Researcher: What surface does this nanobody cover on its target, a HEPN domain-containing protein from Chloroflexota?

Modeller: A mostly helical face, with an aromatic patch next to a loop and a polar, charged stretch farther along. All structures and binding effects here are computed, not measured.

Researcher: The target sequence is: MARALTPETRIKKARALIEDARKIEKPQSVGWAFFSYTANVKDNLRKAFELVKLINHSPATPEDVKADARAVIEEISQAEKEILGK

The starting nanobody, numbered sequentially along its chain rather than by an antibody scheme, is: QVQLQESGGGLVMTGGSLRLSCAVSGRISSSLLVAWFRQAPGKEREFVSGMFLGSGDTYSADSVKDRFTISRDKTKNTVYLQMNSLKPEDTAVYYCAARSLIFSGGRTRIGEKVYWGQGTQVTVSS

A model of the two together, with the target as the first chain:
């Protein structure tokens, strides 16, 4: 039987992806490398969002876990602004 | 395969404005990156401003970000560069360029093929 990720594990993995995005080396020169950098950051943040996007709508999930999932969604938005200046 | 055609270049006085156009044709998708580059005489081609066509996200070189704005007309497959407060150091041939996004292995990569337009001359006089 395939092992499903728990909401708590999904949240942990999403935060790890956010931290991985912050660690991607920003290119020193502006140009095509900056597009690659941007795409890599966005890939990590998209994966983080996909991990947690449905947790708040799960009826079986405790409220404290739902609140944590909402916090992660805010952390994703903030990370994008801090890393990419949006 | 993508084809690019620039227009809108010309002669303008310091402090003036120009709007460059890049008509994009061929195999156009939301997975294109479009960027403006410029090359002044005796200098290497340098990045000016770029856009992810899918998301509309943009970024510009620090030297121009307060004066130049990249945008697009979704209905005409045209990308624009609005250039304000022009200076003599902005004098160059301006090129439109495109590259594809490639999704592979759960990652987004930028294709190695670069499509270039023929360029349009911008001359800023004192």
């Amino acid at each position: 039987m395939a092992r499903a990720l728990t909401p708590e594990t999904r949240i942990k993995k999403a935060r790890a992806l956010i931290e991985d995005a912050r660690k991607i080396e920003k290119p020193q020169s502006v140009g095509w490398a900056f597009f690659s950098y941007t795409a890599n950051v966005k890939d990590n943040l998209r994966k983080a969002f996909e991990l947690v996007k449905l947790i708040n709508h799960s009826p079986a999930t405790p409220e404290d876990v739902k609140a944590d999932a909402r916090a992660v969604i805010e952390e994703i938005s903030q990370a994008e602004k801090e890393i990419l200046g949006k | 395969q993508v084809q690019l055609q620039e227009s809108g270049g010309g002669l303008v006085m310091t402090g003036g404005s120009l709007r460059l156009s890049c008509a994009v044709s061929g195999r156009i998708s939301s997975s294109l990156l479009v960027a403006w580059f410029r090359q002044a005489p005796g200098k290497e081609r340098e990045f000016v401003s770029g856009m992810f066509l899918g998301s509309g996200d943009t970024y510009s070189a620090d030297s121009v970000k307060d004066r130049f704005t990249i945008s697009r007309d979704k209905t005409k497959n045209t990308v624009y560069l609005q250039m304000n407060s022009l200076k003599p150091e902005d004098t160059a041939v301006y090129y439109c360029a495109a590259r594809s996004l490639i999704f592979s292995g759960g990652r987004t990569r930028i294709g190695e093929k670069v499509y270039w337009g023929q360029g349009t001359q911008v001359t800023v006089s004192s």

Taking the starting design as the parent, what happens with Thr58Gln and Arg99Trp together?

Modeller: They are predicted to impair binding severely. In the parent, Thr58 in CDR2 hydrogen-bonds through the backbone to target Lys86, and Arg99 in CDR3 lies against target Trp32. The mutant has no reliable pose. A bulky indole may crowd Trp32, but either mutation could be responsible.

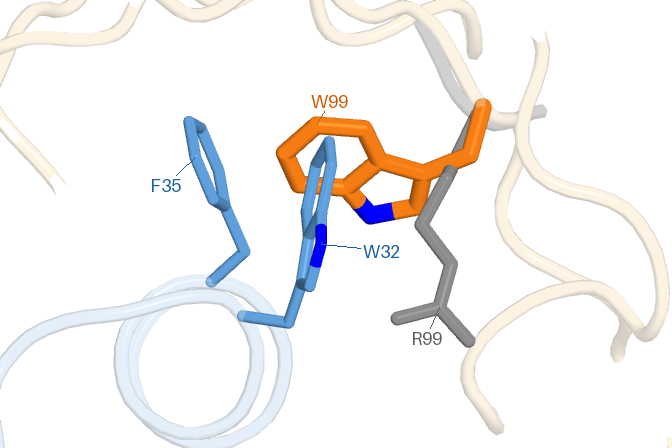
Arg99Trp is overlaid on the parent's pose near target Trp32 and Phe35, with the old side chain gray, the new one orange and target residues blue. Dashes in these pictures mark polar contacts in a single prediction; a bond that most other predictions lack is treated as absent in the text.

Researcher: What about Gly50Leu with Thr108Ser?

Modeller: That mutant is a far poorer predicted binder, with no dependable placement. Gly50 in CDR2 only grazes target Phe35, while Thr108 in CDR3 touches target Ala39 and hydrogen-bonds to Asp43. Serine keeps the hydroxyl but loses a methyl, and leucine adds bulk where there may be no room.

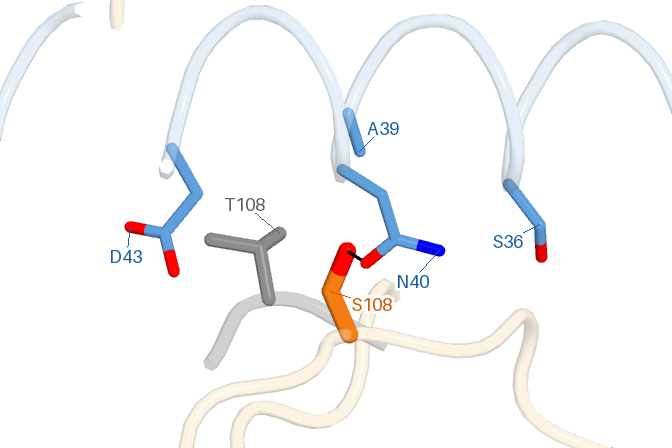
Thr108Ser is shown with target Ser36, Ala39, Asn40 and Asp43.

Researcher: And Ala98Asp in CDR3?

Modeller: It is predicted to be highly damaging. Ala98 sits at the fringe of target Trp32, and the mutant finds no convincing pose. A charge in this probably sheltered spot may disturb the base of the loop.

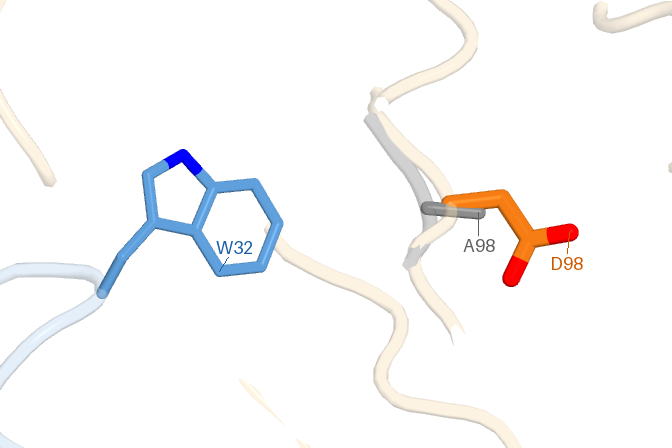
Ala98Asp is overlaid on the parent's pose beside target Trp32.

Researcher: How does Ile110Val fare?

Modeller: It is predicted to be tolerated, with no real gain. Ile110 in CDR3 rests on target Phe35 and Ser36, whereas the shorter valine keeps only Ser36. Binder Thr108 also loses its backbone hydrogen bond to Asp43, so neither lost contact seems essential. The parent stays.

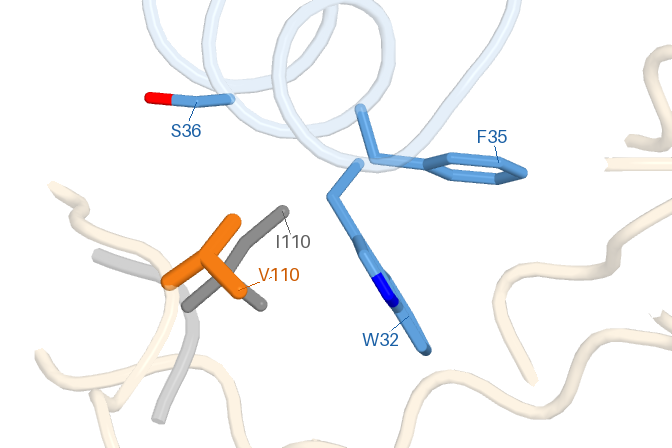
Ile110Val is shown with target Trp32, Phe35 and Ser36.

Researcher: What does Arg99Gln do?

Modeller: It is predicted to improve binding and becomes the new parent. Arginine simply leans on target Trp32, while glutamine keeps that contact and hydrogen-bonds to Trp32 and Ser36. Its shorter, neutral side chain can both donate and accept, which plausibly suits this spot. The pose shifts: binder Leu33 gains target Ser36 and Ala39, binder Phe52 trades Phe35 and Thr38 for Asp43, and binder Phe47 leaves Val30.

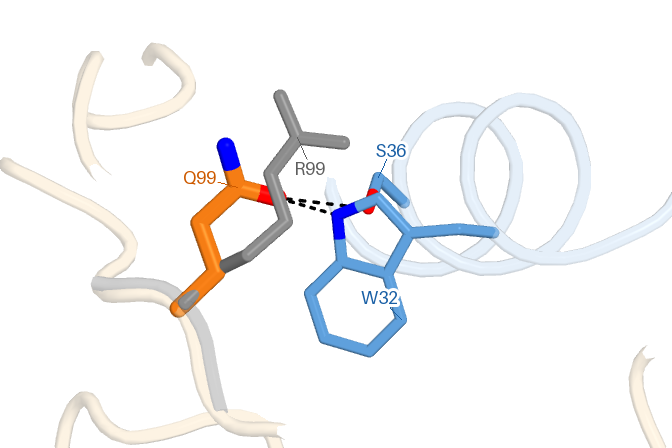
Arg99Gln is shown near target Trp32 and Ser36, with the old binder overlaid on the new pose.

Researcher: On that parent, what of Gly50Asp with Arg107His?

Modeller: The pair is predicted to destabilize the complex greatly, leaving no trustworthy pose. Gly50 borders target Phe35, and Arg107 in CDR3 lies against target Asp20. Aspartate would put charge near an aromatic ring, and histidine lacks arginine's reach and dependable positive charge. Either could matter.

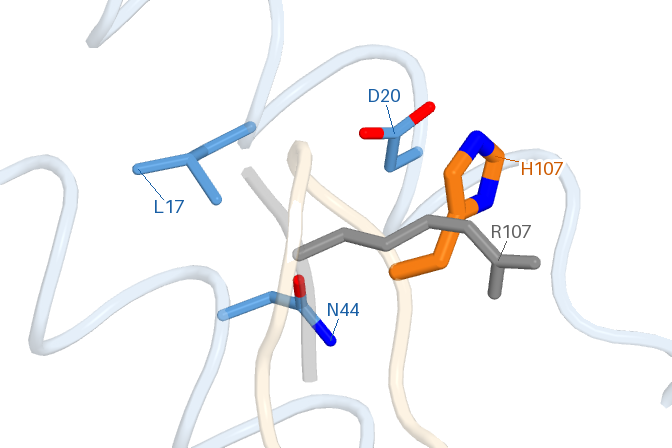
Arg107His is overlaid on the parent's pose near target Leu17, Asp20 and Asn44.

Researcher: And Gln99Arg with Ile110Pro?

Modeller: This is a poorer predicted binder. Arginine still touches target Trp32 but loses glutamine's hydrogen bonds, and proline meets Trp32 and Ser36 where isoleucine meets Ser36 and Asn40. The pose shifts, with binder Leu33 losing Ser36 and Ala39. Restoring arginine could explain the loss by itself, so proline's effect is unclear.

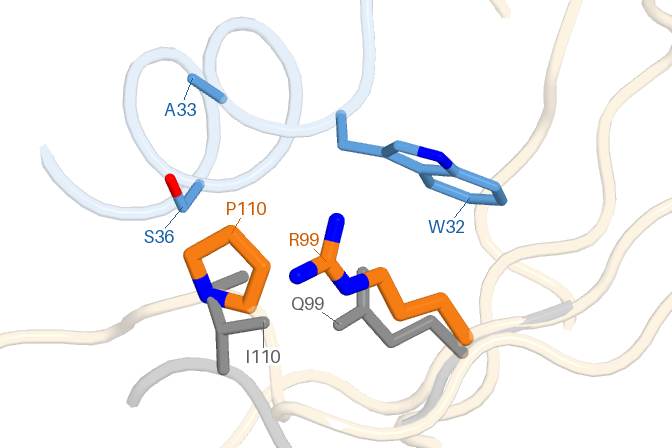
Ile110Pro and Gln99Arg are shown near target Trp32, Ala33 and Ser36, with the old binder overlaid on the new pose.

Researcher: What about Gln99Ile with Leu101Thr?

Modeller: Together they are predicted to impair binding greatly. Isoleucine stays against target Trp32, but its side chain cannot hydrogen-bond. Leu101 in CDR3 spans target Ala39, Asn40 and Asp43, whereas threonine makes no lasting contact, and the pose moves. Both losses probably contribute, in unknown shares.

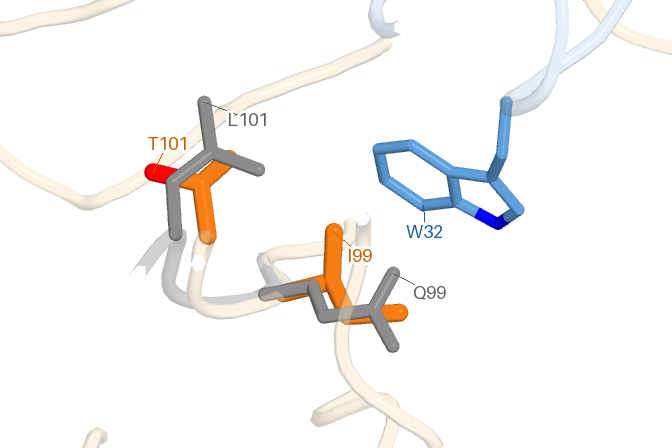
Gln99Ile and Leu101Thr are shown with target Trp32, with the old binder overlaid on the new pose.

Researcher: How about Phe103Trp, also in CDR3?

Modeller: It is predicted to be neutral. Phenylalanine lies along target Lys47, and the larger indole also reaches Leu17, while binder Thr108 gains a hydrogen bond to Lys47. Either ring seems to fit, but the added contacts bring no clear benefit, so the parent keeps phenylalanine.

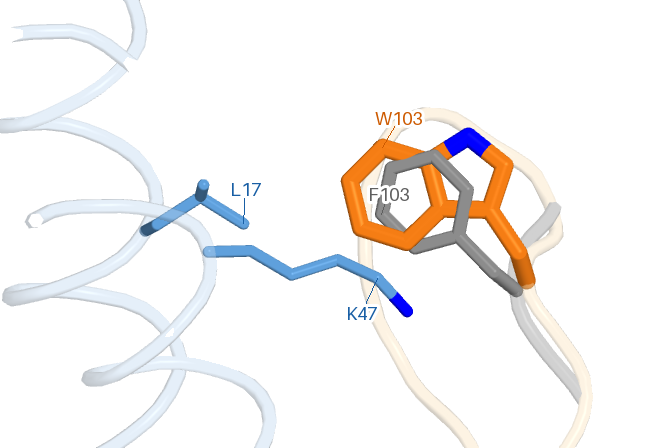
Phe103Trp is shown with target Leu17 and Lys47.

Researcher: And Tyr59Phe with Gly106Met?

Modeller: That combination is predicted to be very damaging, and its pose is uncertain. Tyr59 in CDR2 nestles against target Phe34 and Phe35, while Gly106 in CDR3 skims Leu17 and Asp20. Phenylalanine preserves the ring, so I suspect methionine's bulk or reduced backbone freedom, though this pair cannot establish that.

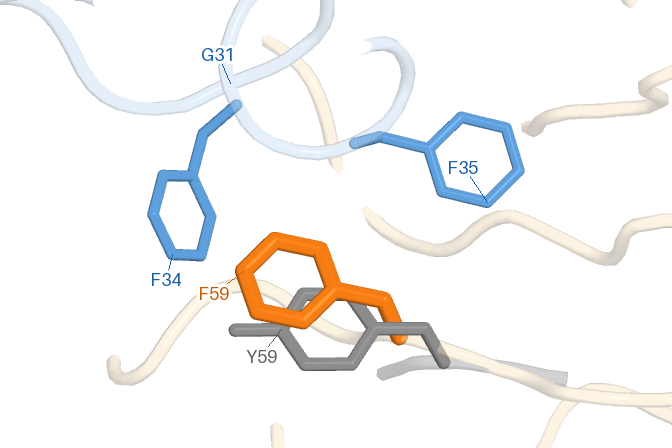
Tyr59Phe is shown with target Gly31, Phe34 and Phe35.

Researcher: What happens with Arg107His and Ile110His?

Modeller: The result is a much poorer predicted binder that settles into no credible pose. The parent's Arg107 meets target Asp20, and its Ile110 meets Ser36 and Asn40. Rigid, polar rings may substitute badly for both. Arg107His again has a partner, so its own effect remains unknown.

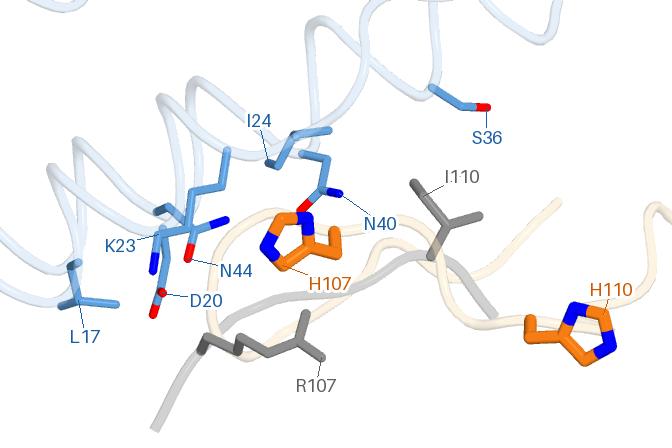
Arg107His and Ile110His are overlaid on the parent's pose near target residues including Asp20, Ser36 and Asn40.

Researcher: What of Phe52Asn with Ser100Phe?

Modeller: They are predicted to be advantageous, and both pass into the new parent. In CDR2, Phe52 presses on target Asp43, while asparagine just brushes Phe35 and Ala39. Position 100 in CDR3 has no persistent target contact with either residue. Binder Leu33 gains target Trp32, Tyr59 gains Gly31, and binder Phe47 loses Phe35. Removing a hydrophobic ring from beside a carboxylate may help, or Phe100 may support the loop, but the contacts do not settle it.

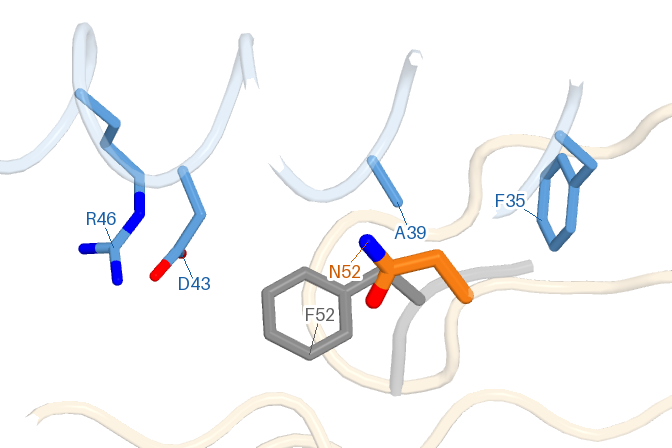
Phe52Asn is shown with target Phe35, Ala39, Asp43 and Arg46.

Researcher: From there, what do Asp57Leu and Leu101Val do?

Modeller: They are predicted to destabilize the complex severely. Asp57 in CDR2 forms a salt bridge with target Lys42, which leucine gives up to lie against Arg46. Valine, like threonine earlier, loses Leu101's hold on target Ala39 and Asp43, suggesting that short, beta-branched side chains cannot reach. The pose shifts, and binder Tyr59 leaves Gly31 and Phe34.

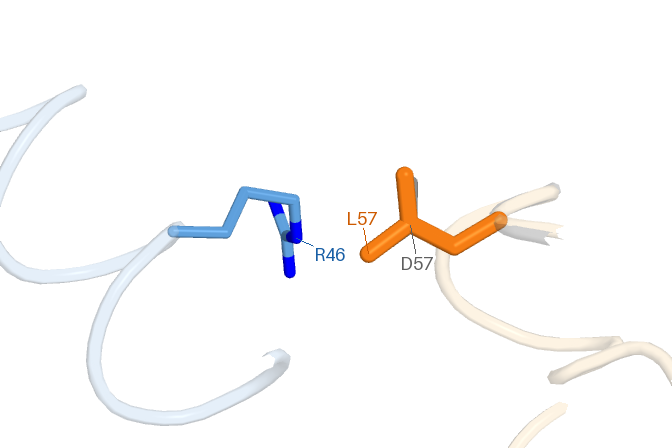
Asp57Leu is shown near target Arg46, with the old binder overlaid on the new pose.

Researcher: And Asp57Gly alone?

Modeller: It is predicted to impair binding. The salt bridge to target Lys42 disappears, and glycine makes only glancing contact with Phe35. With no other mutation present, this supports a real contribution from the charge pair, although extra loop flexibility could also cost something.

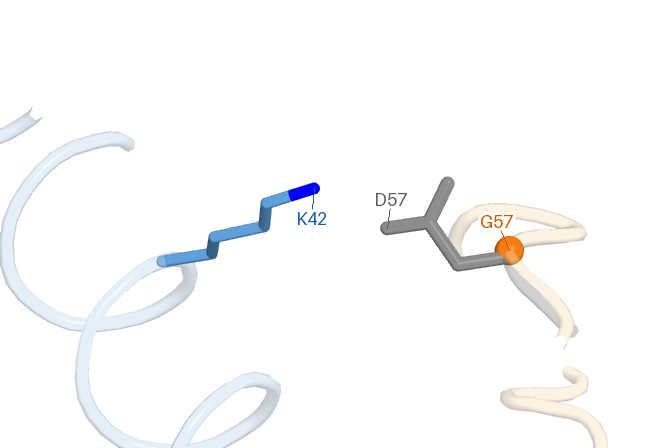
Asp57Gly is shown with target Lys42.

Researcher: How does Gly50His do?

Modeller: It is predicted to be severely damaging. Glycine sits just off target Phe35, and histidine leaves no well-defined pose. Leucine and aspartate here also accompany large losses, so lack of space is a likelier explanation than any particular chemistry.

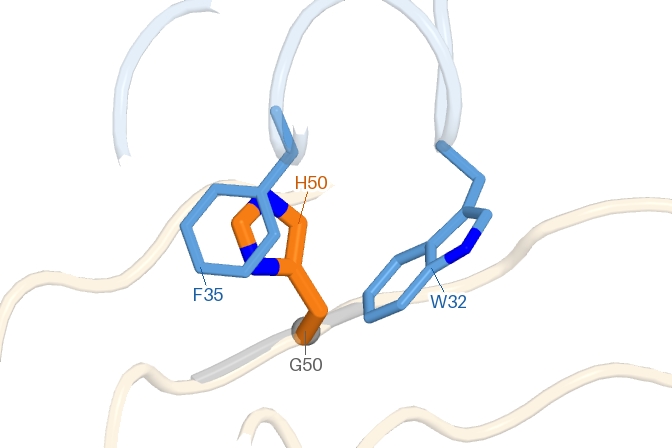
Gly50His is overlaid on the parent's pose near target Trp32 and Phe35.

Researcher: What about Gly106Asp?

Modeller: It makes a far poorer predicted binder. Glycine lightly touches target Leu17 and Asp20, while aspartate holds no stable contact. The pose shifts, binder Phe47 leaves Gly31 and Trp32, and the Asp57 salt bridge breaks. Repulsion from Asp20 is possible, but a need for glycine's small size or flexibility would also fit the methionine mutant.

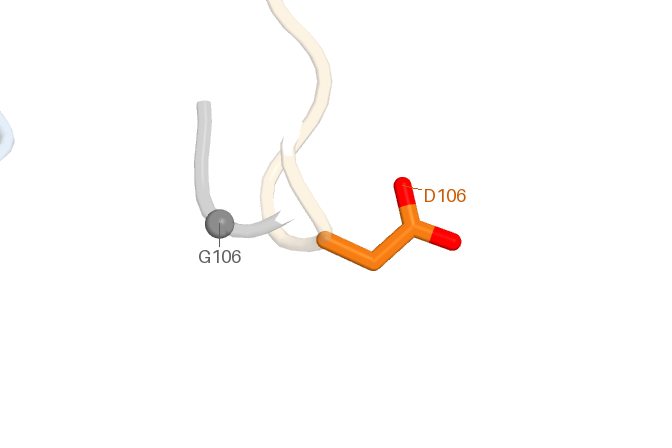
Gly106Asp is shown with no target residue close enough to be drawn.

Researcher: And Leu33Ala in CDR1?

Modeller: Trimming that side chain is predicted to destabilize the complex. Leucine covers target Trp32, Phe35, Ser36 and Ala39, while alanine retains only Phe35. The pose moves, and binder Gln99 loses its hydrogen bond to Trp32. Leucine's bulk apparently helps seat the nanobody on the helix.

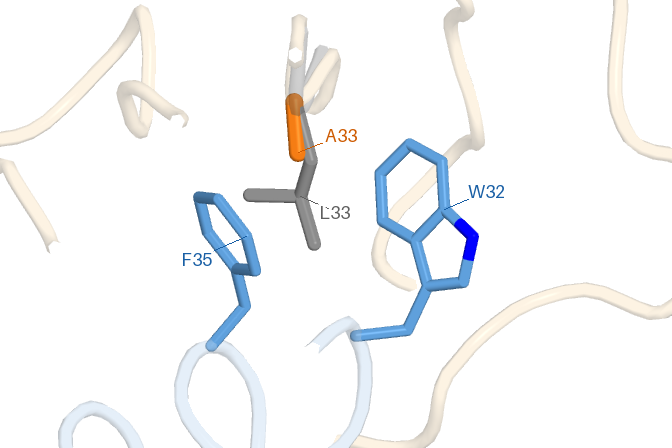
Leu33Ala is shown near target Trp32 and Phe35, with the old binder overlaid on the new pose.

Researcher: Which design comes out best overall?

Modeller: The one carrying Arg99Gln, Phe52Asn and Ser100Phe. It is a far better predicted binder than the start, though confidence in its interface is only moderate.

Its sequence is: QVQLQESGGGLVMTGGSLRLSCAVSGRISSSLLVAWFRQAPGKEREFVSGMNLGSGDTYSADSVKDRFTISRDKTKNTVYLQMNSLKPEDTAVYYCAAQFLIFSGGRTRIGEKVYWGQGTQVTVSS

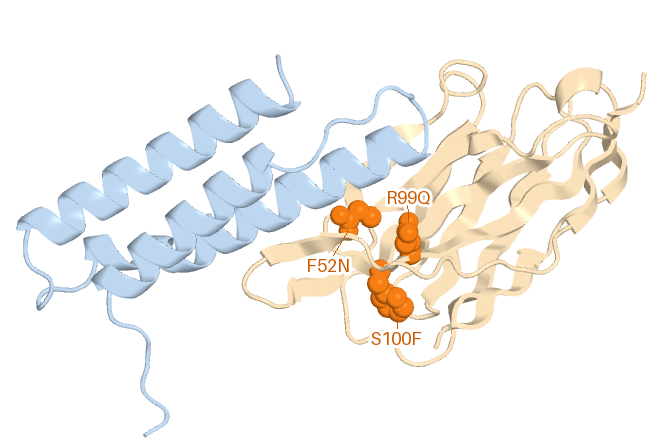
The final complex is shown with the target pale blue, the binder pale orange and the side chains that differ from the start as orange spheres.

Researcher: So what does this target want from a binder?

Modeller: The predictions favor hydrophobic cover for the target's aromatic patch around Trp32, Phe34 and Phe35, supplied by binder Leu33, Ala35, Phe37, Phe47 and Tyr59. Beside it they favor glutamine at binder position 99, hydrogen-bonding to Trp32, and an acid at 57 to pair with target Lys42.

Along the polar stretch, the favored design sets Leu101 against target Ala39 and Asp43, Thr108 against Asp43 and Asn44, and Arg107 against Asp20, though none of these is mutated alone. Binder position 103 accepts phenylalanine or tryptophan, and 110 isoleucine or valine. Asn52 and Phe100 are favored as a pair.

The predictions argue against replacing binder Gly50 or Gly106, putting an acid at 98, shrinking Leu33 or removing the charge at 57, and probably against shortening Leu101. A residue that hardly meets the target can still be one to keep.